The target is the chaperone-modulator protein CbpM from Legionella.

Target sequence: MDKNVSFSYVEVCQKYNLSEELLTEMMEHGLFETRNLKKTQFDYFTLHKIQSAQRLQRDLGINMPGVVLVLELLEELERVRNELSILQRHVDEI

Starting binder sequence: DPELEALKERLLRHVRRSVEEAGRRDGFSPEEKARQEAFLGRKVRELVREAMERRARAAARRA

Here is the predicted structure of the unmutated complex.
């Protein structure tokens, strides 16, 4: 059986202490997309992003558009880090 | 390492420009911009430091 880890809306709100209001705000600012929030099945990557957003908002005291921007830029930096690591390994092997 | 220093400066400029552009669109306060830039600047410097350490380790293995 191909078991994909997913979490229902109810599970996310209850187990991870996430409010409907916060999830709605995240959706409205494009952190994730869904046609119906209350019917959404959240995969691991989306839940991790939601939790990262919650932590950023708490730790930096910034608004949700700022959280989305920071997450986007962090993703860009991770891509650069990965590409650089690959290039440096290739140089080392030559 | 001039290549890694140039990368660092390019990424820092990208962060600054992105925060300013988004701030005009979404209305970040000056304090929010500063916190975003400081946080992201630390991430850029960590990325470049990791790359410099990796290069130093590779050089040490060849010596």
């Amino acid at each position: 059986m191909d078991k994909n880890v997913s979490f229902s809306y109810v599970e996310v709100c209850q187990k991870y202490n996430l409010s409907e209001e916060l999830l709605t705000e995240m959706m409205e600012h494009g952190l994730f997309e869904t046609r119906n929030l209350k019917k959404t099945q959240f995969d691991y990557f989306t839940l991790h992003k939601i939790q990262s957003a919650q932590r950023l908002q708490r730790d930096l005291g910034i608004n949700m558009p700022g959280v989305v921007l920071v997450l986007e830029l962090l993703e860009e930096l991770e891509r650069v880090r990965n590409e650089l690591s690959i290039l440096q390994r290739h140089v080392d092997e030559i | 390492d001039p290549e890694l220093e140039a990368l660092k400066e390019r990424l820092l400029r990208h962060v600054r420009r992105s925060v300013e552009e988004a701030g005009r669109r979404d209305g970040f306060s000056p304090e929010e911009k500063a916190r975003q830039e400081a946080f992201l600047g630390r991430k850029v410097r960590e990325l470049v430091r990791e790359a410099m350490e990796r290069r130093a380790r590779a050089a040490a293995r060849r010596a």

All structures and binding outcomes here are computed predictions, and none has been checked by experiment.

The first mutant, H14->F/Q36->H/R54->F/R62->Q, was predicted to bind far worse than the starting design, which remained the template. In that design, H14 hydrogen-bonded to the target's E76, R54 did the same with Q88, and Q36 lay against I62 and V70. Phenylalanine can make neither hydrogen bond, which may have mattered, but the mutant could not be placed reliably on the target.

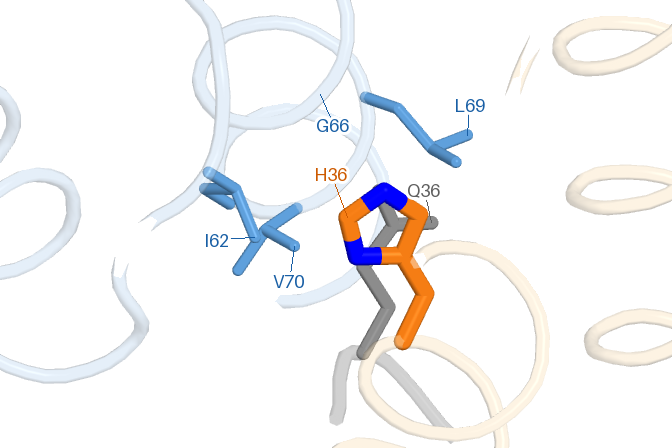
Q36->H beside target I62, G66, L69 and V70, with the old side chain gray, the new one orange and the target's residues blue. Throughout, dashed lines are the polar contacts of just the one model drawn; the description keeps to bonds found in a majority of the models.

With D26->N/R62->Y, predicted affinity increased, and this mutant became the template. N26 rested on the target's P65 just as the aspartate had, while Y62 gave up the arginine's faint contact with target V91. Removing a charge beside a nonpolar proline may have helped, although the contacts offer no clear explanation.

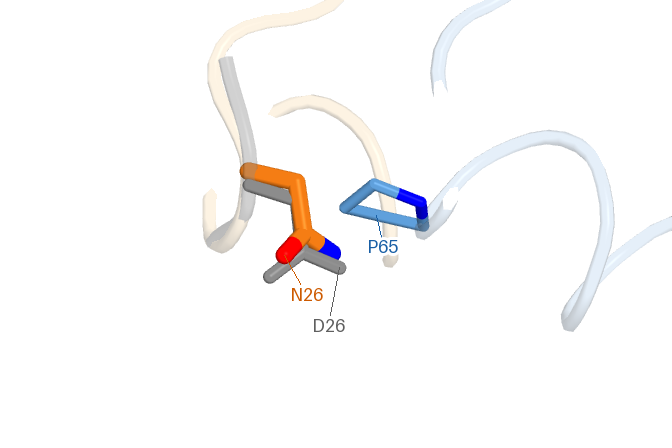
D26->N next to target P65.

S18->A/P30->E/K43->E/A51->E was expected to be a much weaker binder and gave no dependable model of the complex. In the template, S18 touched the target's L73, K43 touched L74, and the backbone of A51 hydrogen-bonded to Q88; P30 had no regular partner. A glutamate could be awkward where little A51 approached the target, but any of the replacements might have contributed.

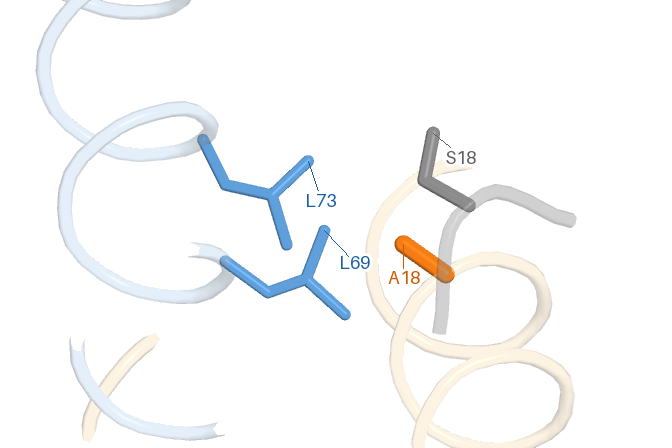
S18->A near target L69 and L73.

Predicted binding was reduced for H14->R/S18->A/N26->S/A58->R, so the template stayed. The new contacts looked attractive: R14 turned the hydrogen bond to target E76 into a salt bridge, and R58 reached Q88 and paired with D92, which the alanine had only grazed. A18 and S26 still met L73 and P65. These contacts do not account for the decline, and show that extra salt bridges need not improve a prediction.

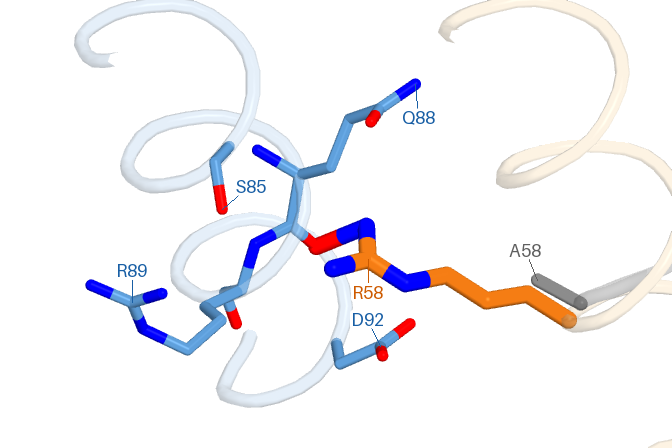
A58->R among target S85, Q88, R89 and D92.

Two of those replacements on their own, N26->S/A58->R, sharply decreased predicted affinity. The binder's position became too uncertain to say whether S26 still met target P65 or R58 reached D92. By comparison, H14->R and S18->A together seem to have softened the damage in the previous mutant.

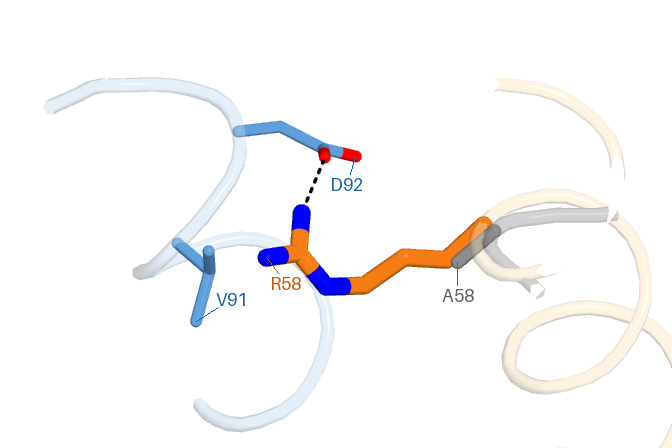
A58->R near target V91 and D92.

E32->M/E37->K/K43->E/Y62->R was predicted to bind better and took over as the template. The binder's E32 had touched target I62 and hydrogen-bonded to the backbone of N63; methionine lay against both, plausibly a better match for the greasy isoleucine. The restored R62 formed a salt bridge with target D92, E43 kept the lysine's contact with L74, and K37 stayed clear of the interface. Elsewhere, Q36 gained a hydrogen bond to the backbone of target G66, and F28 lost touch with L69. The gain cannot be assigned to one replacement.

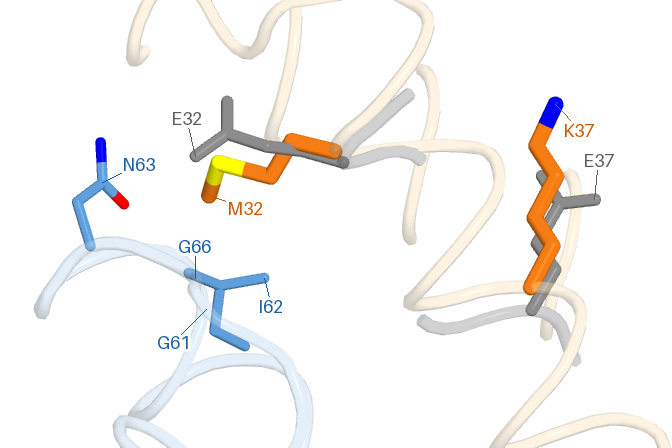
E32->M and E37->K, shown with target G61, I62, N63 and G66.

The mutant L4->Q/E43->Q was expected to be a weaker binder and was set aside. Q4 lost the leucine's light touch on target L84, while Q43 still met L74. Either that small hydrophobic contact or the charge at position 43 may have been useful.

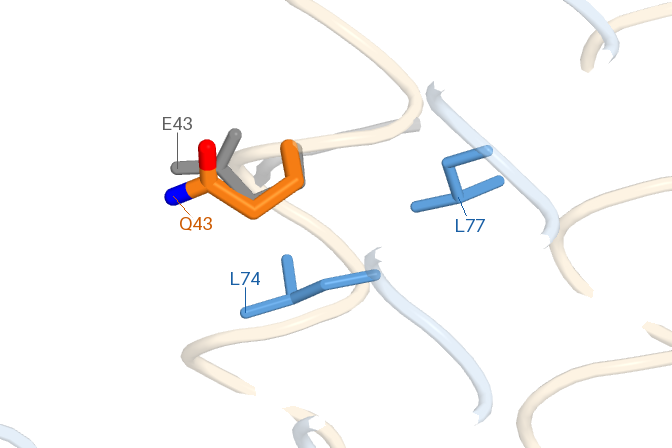
E43->Q beside target L74 and L77.

Predicted affinity fell steeply with R35->F/E43->D, and no trustworthy binding mode emerged. R35 had hydrogen-bonded to the backbone of the target's L60 and G61, which a phenyl ring cannot do. Aspartate is also shorter than glutamate and may have brought its charge too near target L74.

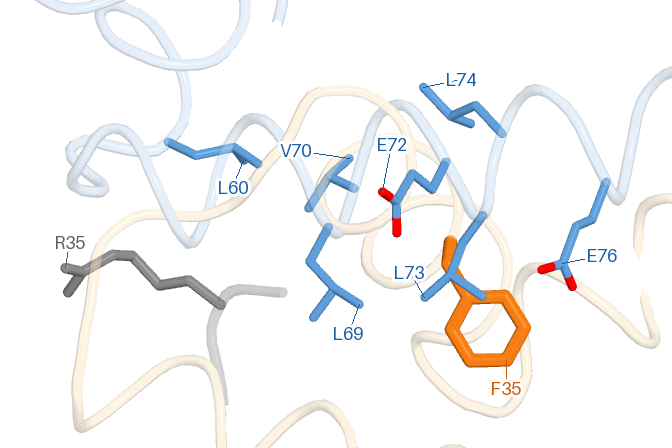
R35->F laid onto the template's pose, with target residues including L60, V70, L73 and L74.

L4->V/F28->H was also predicted to bind much worse, with no settled placement. L4 only brushed target L84, but F28, in the loop between the binder's helices, covered P65 and G66. A smaller, more polar ring probably suits that surface less well.

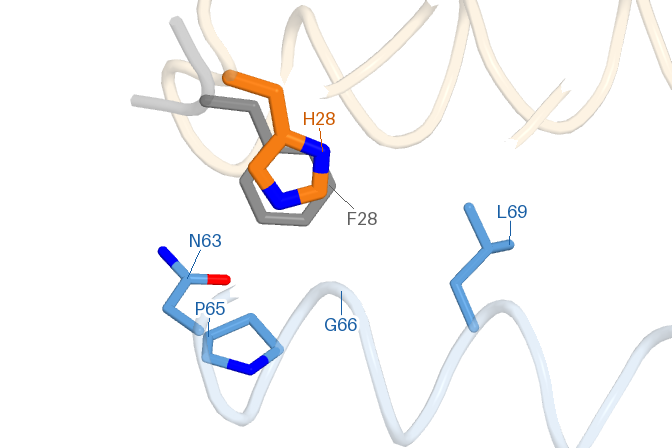
F28->H near target N63, P65, G66 and L69.

For L7->F/N26->Y/L40->N/E50->D, predicted binding was greatly reduced and the model was unreliable. L40 had nestled among the target's V70, L73 and L74, where a polar asparagine would be hard to bury. The other replacements put bulky rings at the contacts with L84 and P65 and shortened the acid that paired with R81, so there were several possible causes.

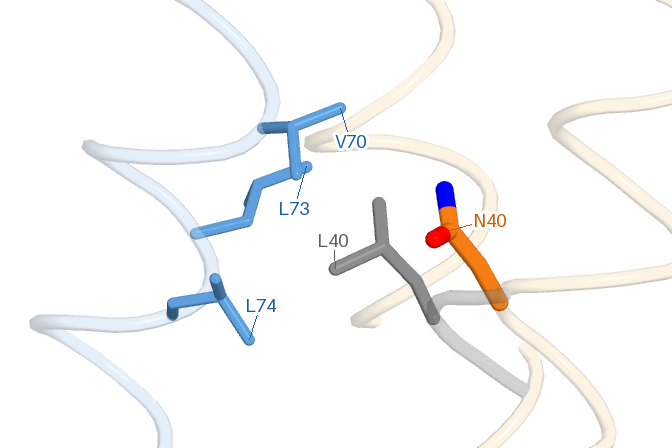
L40->N laid onto the template's pose, facing target V70, L73 and L74.

N26->S/A51->L was expected to reduce affinity severely, and it too lacked a convincing bound structure. A51 had sat just within reach of target L84, and leucine may have crowded that gap. However, the serine, replacing the asparagine at target P65, had now appeared in three mutants predicted to bind worse, making it an equally fair suspect.

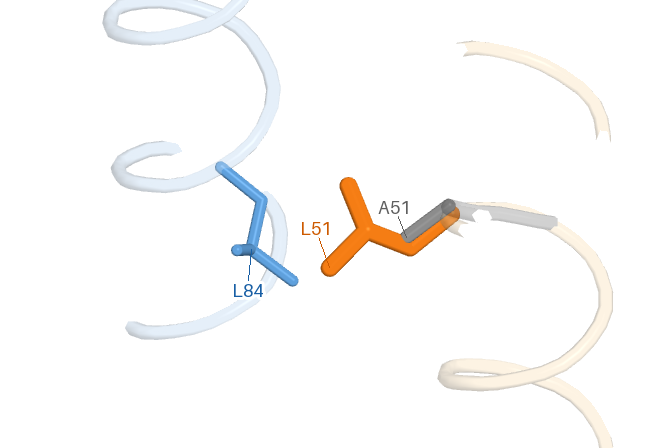
A51->L laid onto the template's pose, beside target L84.

A large decrease in predicted affinity followed S18->Y/Q36->L/R55->L/R62->W. The new side chains could make neither Q36's hydrogen bond to target G66 nor R62's salt bridge to D92. Tyrosine also added bulk against L73, while R55 had only skimmed Q88. With the complex poorly defined, these effects could not be separated.

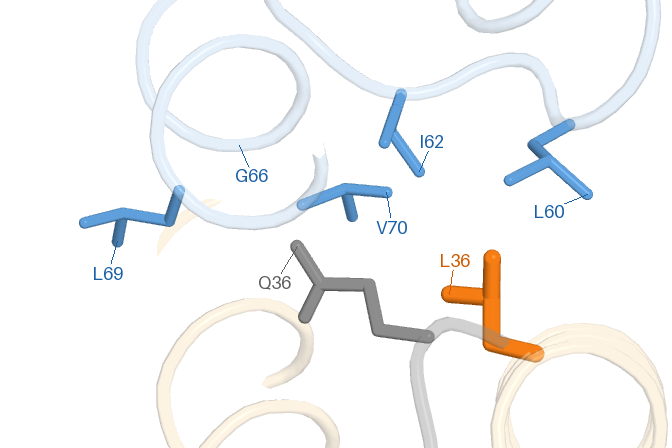
Q36->L among target L60, I62, G66, L69 and V70.

L7->M/R61->K left predicted binding essentially unchanged, and the template was kept. Methionine took over the leucine's hydrophobic contact with target L84. K61 lost the salt bridge that R61 made with target D92 in this template, suggesting that it was dispensable, perhaps because the binder's R62 could pair with the same acid.

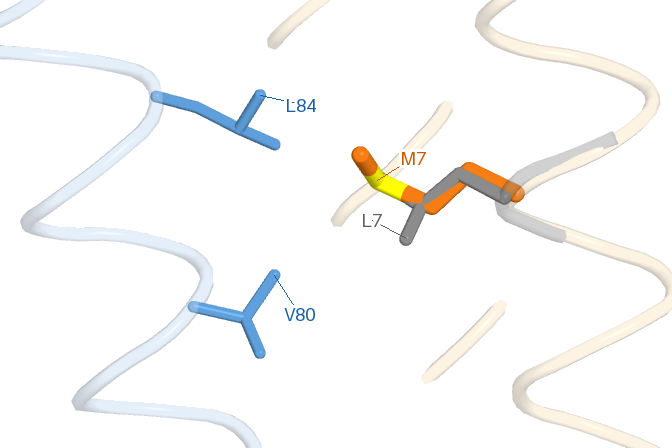
L7->M near target V80 and L84.

L7->M/N26->L/R35->F/L40->F was predicted to be a far weaker binder, without a credible docked structure. Since M7 had just been tolerated, suspicion fell on the others. F35 again removed the hydrogen bonds to target L60 and G61, L26 altered the P65 contact, and F40 may have been too large for the space among V70, L73 and L74.

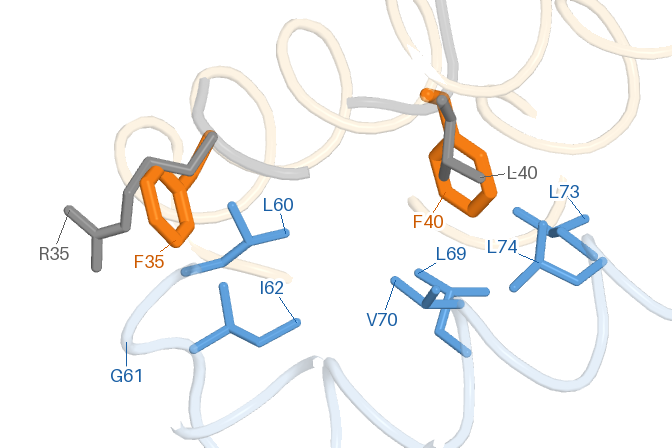
L40->F and R35->F, with target residues including L60, G61, V70, L73 and L74.

Predicted affinity dropped heavily for A22->I/F28->Y/F39->W/E50->Y, whose placement was likewise uncertain. Three replacements enlarged side chains already touching the target: A22 at L69, F28 at P65 and G66, and F39 among L56, L60, V70 and L74. Overcrowding is a reasonable guess, and Y50 also removed the charge that paired with R81.

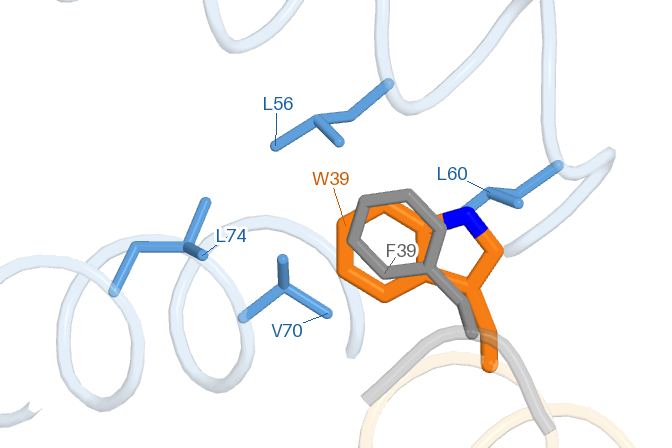
F39->W among target L56, L60, V70 and L74.

L4->I/F39->D/E43->M/E50->N was expected to bind far worse and produced no reliable complex. Aspartate in place of F39 would put a charge into the target's cluster of leucines and valine, the likeliest problem. The salt bridge to R81 was also forfeited, while the hydrophobic replacements near L84 and L74 could not be judged separately.

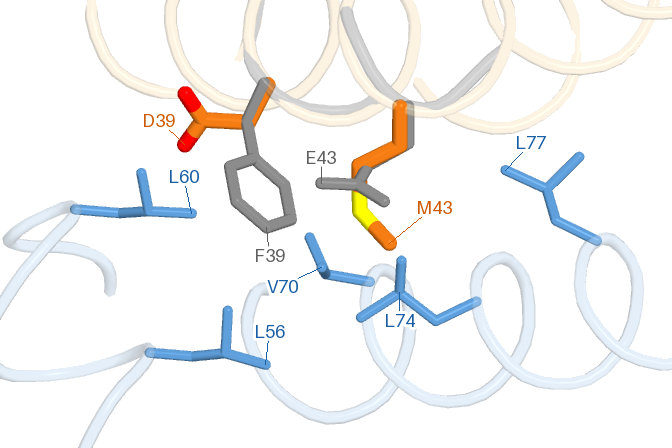
F39->D and E43->M laid onto the template's pose, with target L56, L60, V70, L74 and L77.

With E50->K/R62->H, predicted binding was reduced, so the template held. Salt bridges to the target's R81 and D92 both disappeared: K50, now carrying the same charge as R81, found no lasting partner, and H62 only grazed V91, D92 and I94. Losing that charge pairing probably explains the decline.

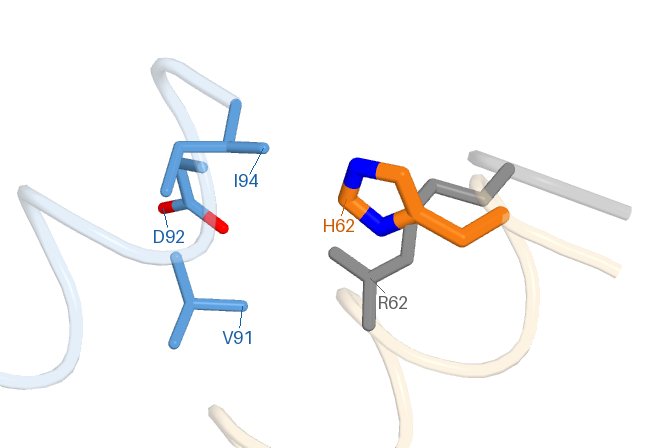
R62->H near target V91, D92 and I94.

E5->V/E31->R/R35->S/Q36->M was expected to enhance affinity and became the new template. S35 kept just a slight contact with target L60, but R31, where glutamate had made no regular contact, took over the hydrogen bonds to the backbone of L60 and G61. That handover, one helical turn away, may be why R35 could be spared here. M36 traded the glutamine's hydrogen bond for nonpolar contact along target I62, G66 and V70, and V5 stayed off the target. None of the four was tested alone.

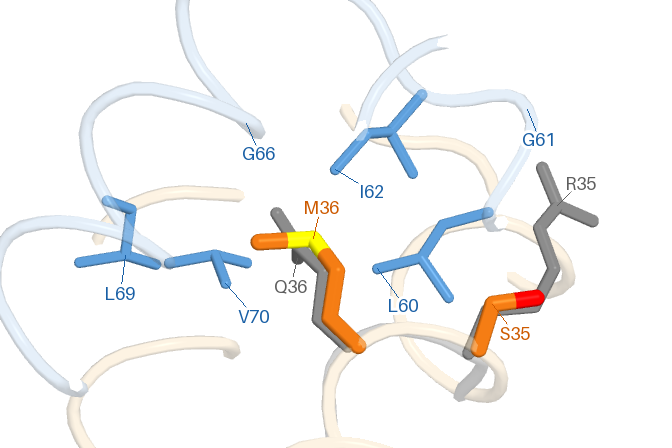
Q36->M and R35->S beside target L60, G61, I62, G66, L69 and V70.

Predicted binding was about the same for S18->D/F39->Y, which was not adopted. Y39 preserved the phenylalanine's contacts with target L56, L60, V70 and L74. D18 still touched L73 but sat close to the like charge of E76. Either both were tolerated, or their effects offset each other.

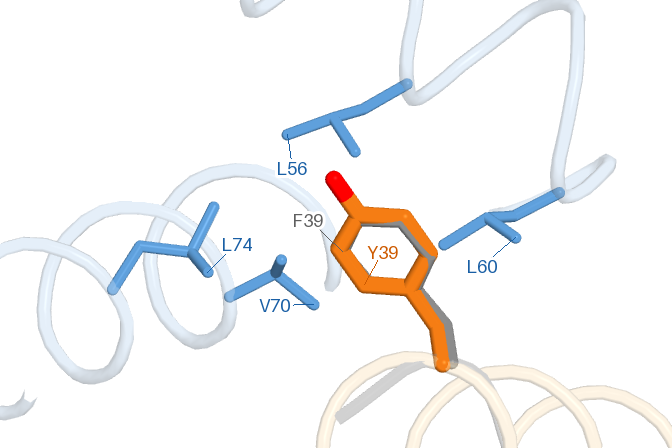
F39->Y among target L56, L60, V70 and L74.

The best design was therefore the template from E5->V/E31->R/R35->S/Q36->M, which also carried D26->N, E32->M, E37->K and K43->E. It was predicted to bind far better than the starting design, with a confidently modelled interface.

Final binder sequence: DPELVALKERLLRHVRRSVEEAGRRNGFSPRMKASMKAFLGREVRELVREAMERRARAAARRA

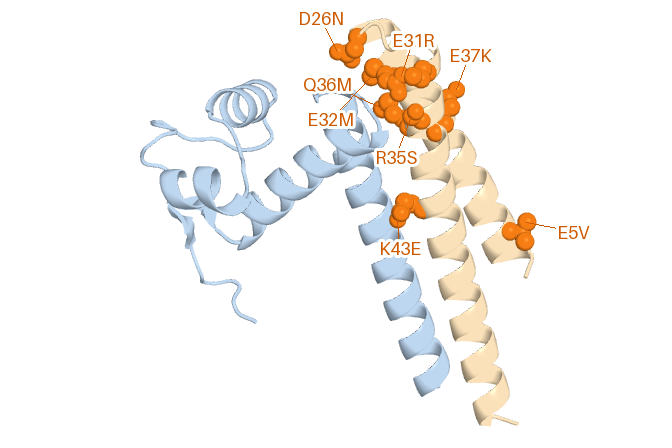
The final complex, with the target pale blue, the binder pale orange and side chains that differ from the start as orange spheres.

For CbpM, the predictions favor a well-fitted hydrophobic core: phenylalanine or tyrosine at binder position 39 and leucine at 40, against the target's L56, L60, V70, L73 and L74. The binder's L7, L11, V44 and L47 extend this surface along target L77, V80 and L84. At the other end, V19 and A22 meet target L69, N26 and F28 cover P65, and methionines at 32 and 36 flank I62.

Around that core, the favored design has an arginine, at 31, bonding to the backbone of target L60 and G61. It also pairs the binder's H14 with target E76, E50 with R81 and R62 with D92, and sets R54 against Q88. The predictions argue against polar or bulkier residues at 40, aspartate or tryptophan at 39, serine at 26, phenylalanine at 35, and giving up the salt bridges from 50 and 62 together. Because every mutant combined replacements, these preferences remain inferences.